A tyrosine projecting from a loop was the most distinctive residue of this site on an Aspergillus chitinase, a surface built mostly from loops and addressed here by a 68-residue helical minibinder. All structures and binding effects described were inferred by computation, and none was observed experimentally.

Target sequence: MALYKLGLWTSLLATFHTASAKLNLNSQSNIAIYWGQNSHGASTGLAAQQRLSYYCQNADFDVYQLAFVTRISGTGGVPEVNFANAGDNCTTFAGTNLLSCPQIEEDIPICQSLGKTILLSIGGATYTEGGFTSDSAAIAGANSLWQTFGPATNASTLRPFGKAVIDGFDFDFESTVSNMPTFANQLRSLFQSDTSKQYYITAAPQCPYPDAADGPMLNGAVSFDAIWVQFYNNYCGLQAYVPGSSSQNNFNFATWDTWAKTVSLNKNVKVFLGVPGSSTAAGSGYVSVDTLAGIISYVKGFSSFGGVMSWDASQVMANSGFLQGVRAALGSGSGSSTSSTHDECPNDLDDCDLDHDHDEHDGNSDR

Starting binder: MPNPMNRMFRRKALRVLRQLERDAADPGARFSIALRREGYQALNYFIATGNTEKAARVEALMKQLARK

Structure prediction before any mutation:
Amino acid sequence: MALYKLGLWTSLLATFHTASAKLNLNSQSNIAIYWGQNSHGASTGLAAQQRLSYYCQNADFDVYQLAFVTRISGTGGVPEVNFANAGDNCTTFAGTNLLSCPQIEEDIPICQSLGKTILLSIGGATYTEGGFTSDSAAIAGANSLWQTFGPATNASTLRPFGKAVIDGFDFDFESTVSNMPTFANQLRSLFQSDTSKQYYITAAPQCPYPDAADGPMLNGAVSFDAIWVQFYNNYCGLQAYVPGSSSQNNFNFATWDTWAKTVSLNKNVKVFLGVPGSSTAAGSGYVSVDTLAGIISYVKGFSSFGGVMSWDASQVMANSGFLQGVRAALGSGSGSSTSSTHDECPNDLDDCDLDHDHDEHDGNSDR
Amino acid sequence: MPNPMNRMFRRKALRVLRQLERDAADPGARFSIALRREGYQALNYFIATGNTEKAARVEALMKQLARK
Repeated sequence: MALYKLGLWTSLLATFHTASAKLNLNSQSNIAIYWGQNSHGASTGLAAQQRLSYYCQNADFDVYQLAFVTRISGTGGVPEVNFANAGDNCTTFAGTNLLSCPQIEEDIPICQSLGKTILLSIGGATYTEGGFTSDSAAIAGANSLWQTFGPATNASTLRPFGKAVIDGFDFDFESTVSNMPTFANQLRSLFQSDTSKQYYITAAPQCPYPDAADGPMLNGAVSFDAIWVQFYNNYCGLQAYVPGSSSQNNFNFATWDTWAKTVSLNKNVKVFLGVPGSSTAAGSGYVSVDTLAGIISYVKGFSSFGGVMSWDASQVMANSGFLQGVRAALGSGSGSSTSSTHDECPNDLDDCDLDHDHDEHDGNSDR
Repeated sequence: MPNPMNRMFRRKALRVLRQLERDAADPGARFSIALRREGYQALNYFIATGNTEKAARVEALMKQLARK
């Protein structure tokens, strides 16, 4: 009895540690989720956006895109961020609009210890800077974001997440931007200064090809690890999928797969199926989990397919059965491992608005 | 495009272009978040459907409004 219990604990620890899920660029079973905007819009209860570590501990997601950095160069010469109701647990650094978020500081390492990948997403509808006026401004912007969210190297830097270090940056622009390739390439260069971990660059283009804002980066100028294409709010969304057809007129995952294999600087780039997490997450493109399973089966046939992205954590968790259905359709996650059949996991180290929201009261007279 | 779904998105893109033109001509108009989102969707629609003239027009109007 005692030896069996000790053996179970040791096996549980080893299995738990080796079963941790993260962005696995060799897998088709990744689930990436946006967090930070409370897209469901509830103010209380489990339908409201919860703290980041709640999802990491209780939901089968592998990658979290923290949304959003809304200004790269804000008041006081520092970035600005917005995390909706999660901002209620933040204060503002004096002389700036930059949040100080000790809860998010606590949660990032918890998620990372569970094998989750934490990305910081730049953009959303309230990002209106238009990029940079010059290459030198773009380089300075990249250096600023790296100092702010990368490894802590200067005690005087105002850091929203304190000592916590994100795993990379995501681009989700909803307006055209200038000099963004220079910014992204400078970030890639800065990643080389920290050899202790891997850093990622990702983007969320809308499904019409090419995407106007992301196109200059995606056209061979910048090396991306993954993109999550938004198959919603457009004619090319999930609703346009024709079951049983090898040829799709409007649903255009195949176009993005061709991009990955021919145009992308990184020929090993992963393309994710980006989906609404519930019927209220987008103006169009939500499909039932049974329909979605068929679409997942179809896209798994493309060599670039990396998994599913969803908008957003609050929407998905309010939609009973959805996440389970997505996981079932993908198969076992990247983190699953057994001693008899290994290589089903990542090498080291488990297997899930608003500004993107399409809430019609945003159309009122307040702007 | 004859597909009913594409016709709905085409009508929306054309309405958004007209709204961008009206707001750009109005010194008092501001560039609302809703119009920014719809403008960007219209821009991507016109690019993807090969309407380079309307794509260029939408982009120019969005840049003009953003500078207000």

In the starting model, that tyrosine, the target's Tyr235, lay against the binder's Asn6 and Phe9 from helix 1 and Tyr45 and Ala48 from helix 2. Helix 2 also ran along the target's Gln206 to Ala213 loop and reached its Ala125 and Thr126, while helix 3 met its Thr176. Each mutant was made from the best design so far, the parent sequence.

The first mutant combined Ala13 to Phe, Ile47 to Arg and Ala56 to Arg, one in each helix, and scored far below the parent sequence. It could not be placed reliably on the target. Of the original residues, only Ile47 had made steady contact, with the target's Pro210 and Ala212. A charged arginine may suit that nonpolar patch poorly, but the three effects could not be separated.

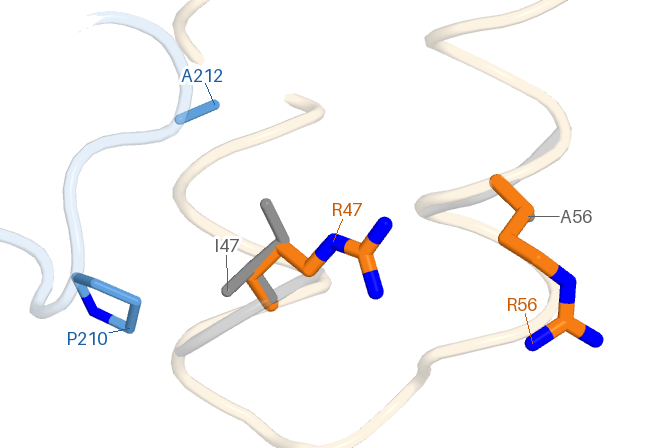
Ile47 to Arg and Ala56 to Arg are superposed on the parent pose near target Pro210 and Ala212, with old side chains gray, new ones orange and target residues blue. Here and below, any dashes link polar atoms that lie close in one sampled model; a bond that most other predictions lack is treated as absent in the text.

With Asn6 to Gln, Ile33 to Pro and Asn44 to Ser, computed binding went down sharply, and no dependable complex emerged. Asn44, in helix 2, had hydrogen-bonded to the target's Gln206 and Ala212 backbone, a span that serine is probably too short to cover. Asn6 and Ile33 had touched the target's Tyr235 and Thr126, respectively, so no single substitution could be blamed.

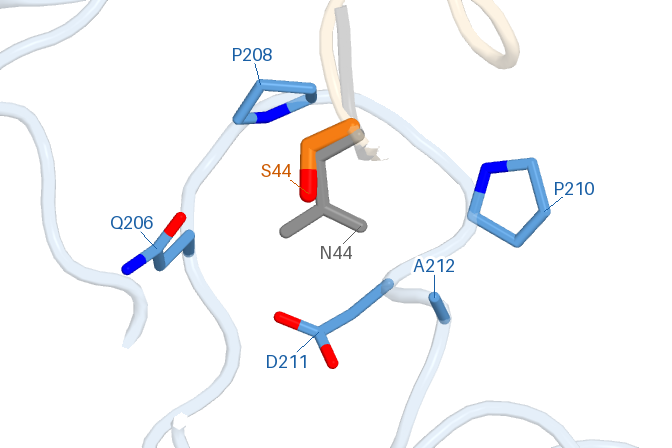
Asn44 to Ser is overlaid on the parent pose beside target Gln206, Pro208 and Ala212.

Asn6 to Ser, Phe9 to Gln and Ala48 to Val were together predicted to be strongly deleterious. All three positions had bordered the target's Tyr235, with Phe9 also covering its Asn234. The mutant had no well-defined binding mode, perhaps because losing an aromatic ring and adding a branched side chain spoiled the fit around the tyrosine.

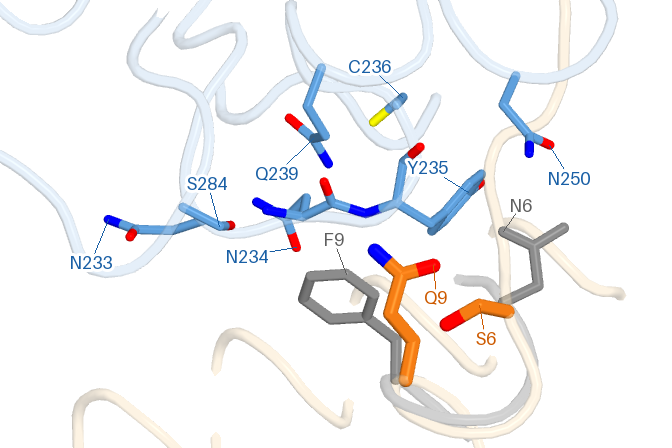
Phe9 to Gln and Asn6 to Ser are drawn in the parent pose with target Asn234, Tyr235 and Asn250.

Ile33 to Glu, alone, greatly reduced predicted binding. The isoleucine, early in helix 2, had rested on the target's Thr126, and with glutamate the binder's placement became uncertain. A carboxylate is presumably a poor replacement for a hydrocarbon surface against that threonine.

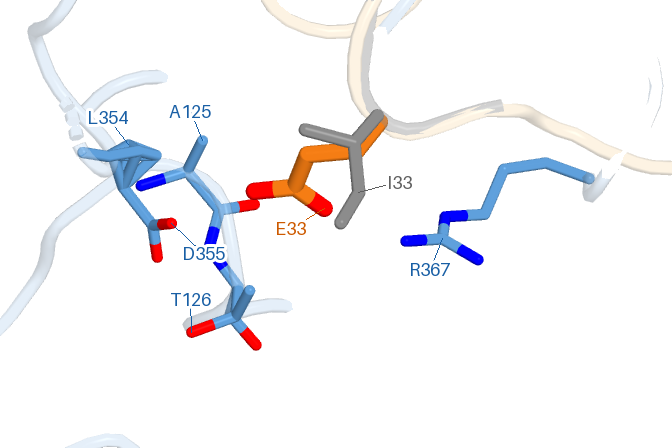
Ile33 to Glu is superposed on the parent pose near target Ala125, Thr126 and Asp355.

Tyr40 to Pro was computed to be highly unfavorable. From the middle of helix 2, Tyr40 had lain among the target's Glu174, Ser175, Gln206 and Ala212, hydrogen-bonding to its Asp211 and Ala213 backbone. No trustworthy pose remained. Proline removes both ring and hydroxyl and also tends to break helices, so lost contacts and distortion were both plausible causes.

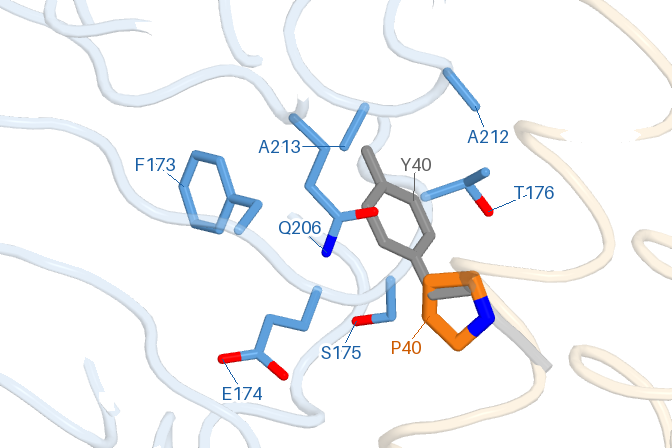
Tyr40 to Pro is overlaid on the parent pose among target Glu174, Ser175, Gln206 and Ala213.

A mutant carrying Ile33 to Gln, Ala34 to Tyr and Tyr40 to Asn scored far below the parent sequence. Its position on the target was unresolved. Ala34 had made no lasting contact, but the other two had, and a small amide seemed unlikely to fill the space left by Tyr40. The polar residue at position 33 may have contributed too.

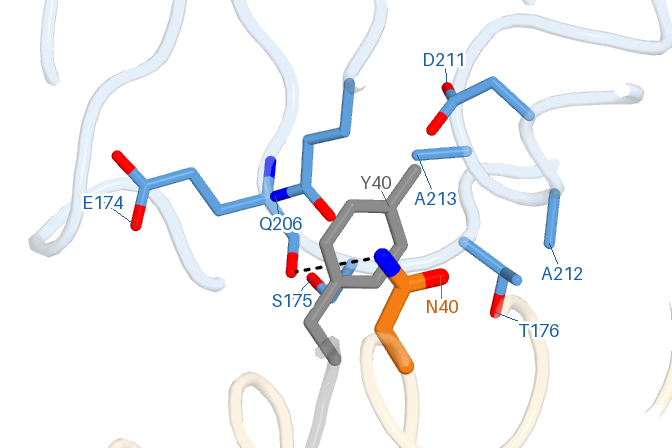
Tyr40 to Asn is shown with target Glu174, Gln206, Asp211 and Ala213.

Ile33 to Pro by itself sent computed binding steeply down, leaving no credible complex. As with glutamate, loss of the isoleucine's packing against the target's Thr126 was a likely reason, possibly compounded by backbone strain. This substitution could have sufficed to explain the second mutant.

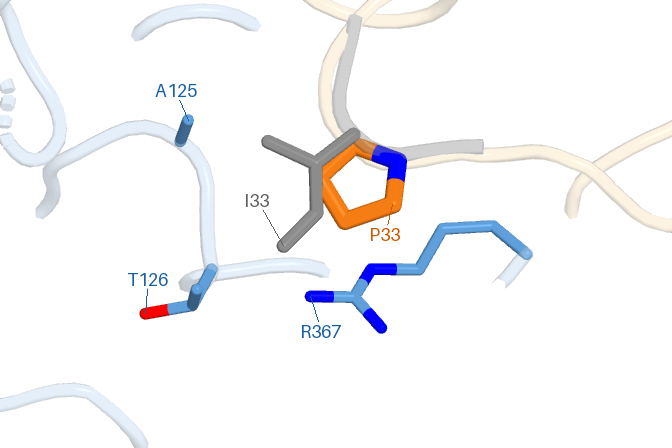
Ile33 to Pro is drawn in the parent pose beside target Ala125, Thr126 and Arg367.

When Ile33 to Pro was joined by Ala34 to Glu and Tyr45 to Phe, predicted binding was again greatly reduced, and the interface could not be modelled with confidence. Since the proline alone had done as much, the result said little about its two companions in helix 2.

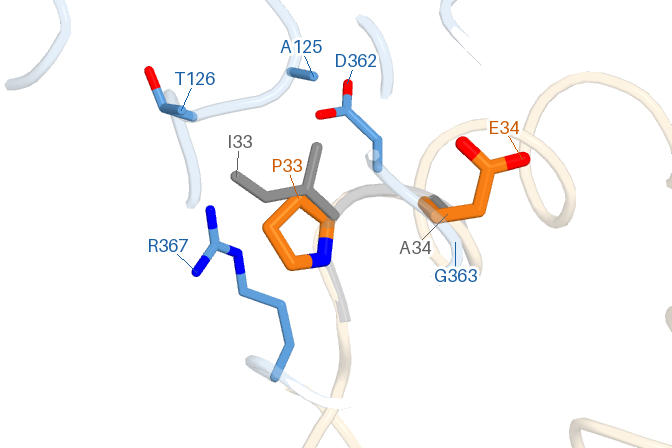
Ile33 to Pro and Ala34 to Glu are superposed on the parent pose near target Ala125, Thr126 and Asp362.

Lys63 to Ser, in helix 3, was predicted to be strongly deleterious. The lysine had only grazed the target's Thr176; serine made no steady contact, and the binder shifted. So marginal a contact did not explain so large a loss.

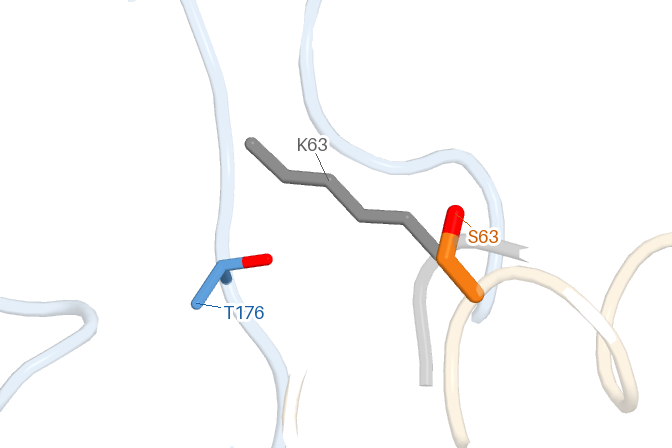
Lys63 to Ser is shown with target Thr176.

Asn6 to Gln, alone, greatly improved predicted binding, and this mutant became the parent sequence. Where asparagine had leaned on the target's Tyr235, glutamine hydrogen-bonded to its Asn250. The pose adjusted, and the binder's Met5 gained contact with that tyrosine. An extra methylene probably brought the amide within reach of its new partner, a benefit that the other substitutions had masked in the second mutant.

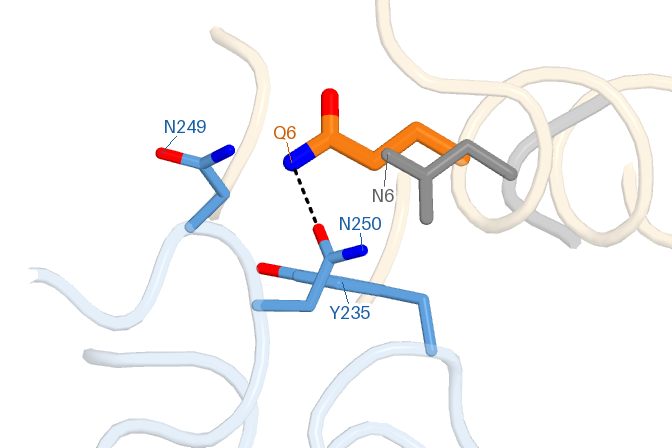
Asn6 to Gln is shown with target Tyr235, Asn249 and Asn250.

Tyr45 to Phe scored above this new parent sequence and was carried forward. Either ring lay against the target's Tyr235, so the contacts gave no clear reason. Possibly the hydroxyl had been costly to bury without a hydrogen-bond partner.

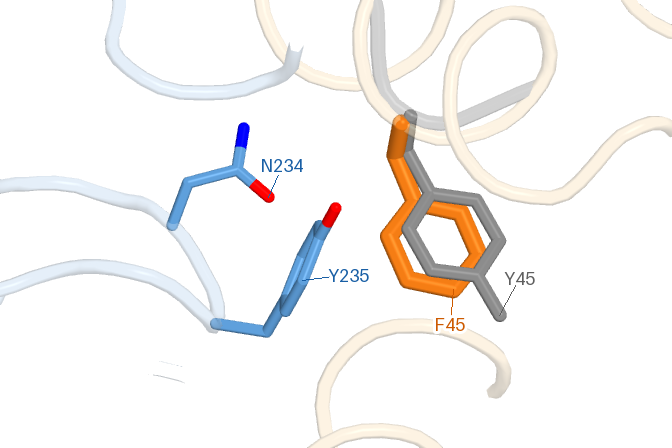
Tyr45 to Phe appears beside target Asn234 and Tyr235.

Met5 to Glu, Gln41 to Asn and Ile47 to Ala left predicted binding essentially unchanged and were not kept. Glu5 stayed against the target's Tyr235 and hydrogen-bonded to its Gln239, but gave up methionine's contacts with its Ala240 and Asn250. Asn41, in helix 2, retained a backbone hydrogen bond to the target's Asn234 and traded contact with its Asn233 for a hydrogen bond to its Gln206. Ala47 fell short of the target's Pro210 and Ala212, and the binder's Tyr40 also left that alanine, while its Ile33 and Thr49 picked up the target's Ala125 and Tyr235, respectively. Gains and losses may have cancelled.

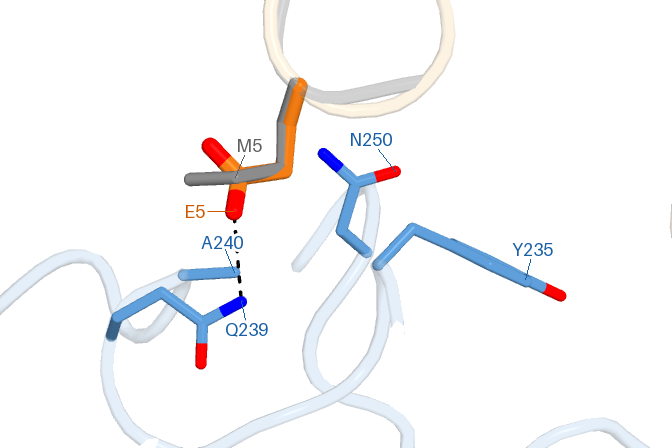
Met5 to Glu is shown near target Tyr235, Gln239 and Ala240, with the parent binder superposed on the new pose.

The combination of Phe9 to Gly, Phe45 to Pro and Glu59 to Asp was computed to be highly unfavorable, and yielded no reliable placement. Both phenylalanines had flanked the target's Tyr235, and Glu59 had hydrogen-bonded to its Thr176. Missing rings, weakened helices and a shorter acid could each have played a part.

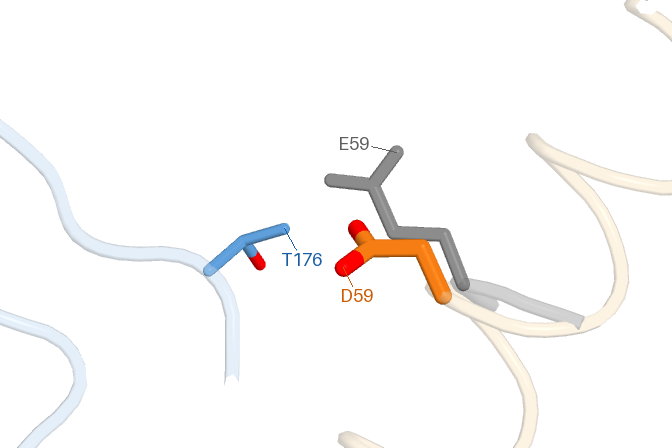
Glu59 to Asp is overlaid on the parent pose next to target Thr176.

With Asn44 to Ala alone, computed binding went down sharply. The asparagine had bridged the target's Gln206 and Ala212 backbone while nestling against its Pro208 and Asp211, and without it no convincing pose was found. A methyl group cannot make those hydrogen bonds, which suggested that the amide mattered, consistent with the earlier serine-containing mutant.

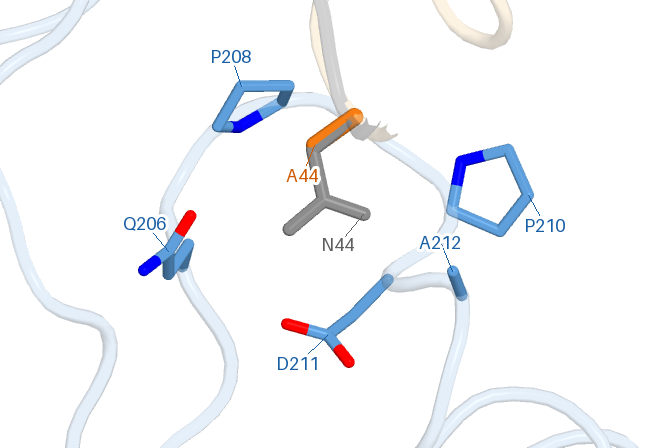
Asn44 to Ala is drawn in the parent pose with target Gln206, Pro208, Asp211 and Ala212.

Met8 to Lys, Ala13 to Phe and Asn51 to Gln were jointly predicted to be beneficial, and all were kept. Position 8, in helix 1, and position 51, in a loop, had no steady target contact before or after. Phe13 reached the target's Asn234, which alanine had not. That added packing was a plausible contributor, although no mutant isolated it, and its presence here pointed toward the arginines as the trouble in the first mutant.

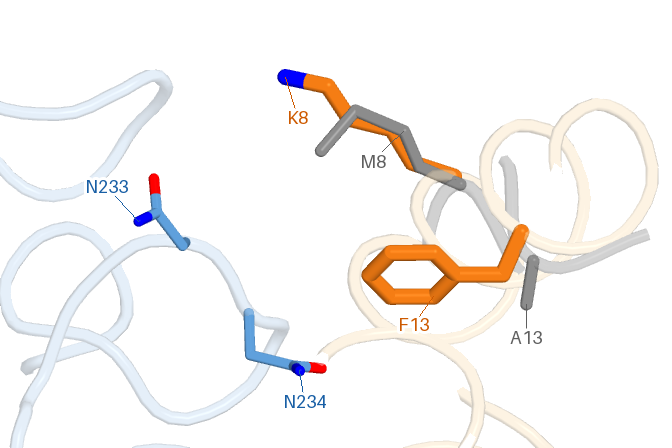
Met8 to Lys and Ala13 to Phe are shown with target Asn233 and Asn234.

This mutant was the best of the series and scored far above the start, with a confidently predicted interface. It carried Asn6 to Gln, Met8 to Lys, Ala13 to Phe, Tyr45 to Phe and Asn51 to Gln.

Final binder: MPNPMQRKFRRKFLRVLRQLERDAADPGARFSIALRREGYQALNFFIATGQTEKAARVEALMKQLARK

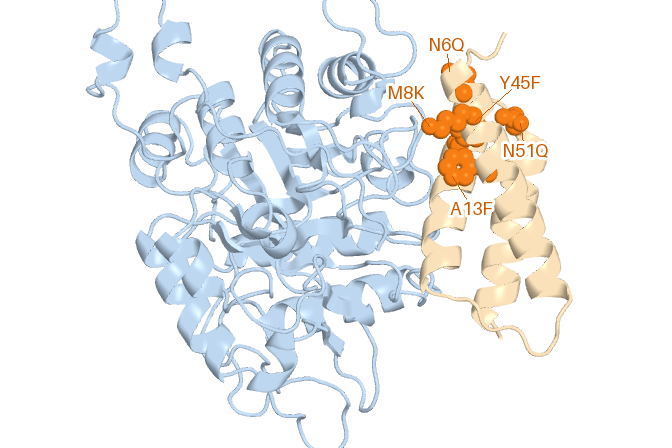
The whole final complex is shown with the target pale blue, the binder pale orange and side chains that differ from the start as orange spheres.

Overall, the predictions favored a binder that surrounded the target's Tyr235 with largely nonpolar side chains, namely Met5, Phe9, Phe45 and Ala48, with phenylalanine preferred to tyrosine at position 45. Alongside, they favored Gln6, long enough to hydrogen-bond to the target's Asn250, and accommodated Phe13 against its Asn234. At the target's Gln206 to Ala213 loop, they favored side chains that both pack and hydrogen-bond: a tyrosine at binder position 40 and an asparagine at 44.

They also favored keeping the binder's Ile33 and Lys63, although neither made a steady contact in the final model. The changes to avoid, by these computations, were proline in helix 2, an acid at position 33, small replacements for Tyr40 or Asn44 and, less certainly, loss of the Phe9 ring or arginines at positions 47 and 56.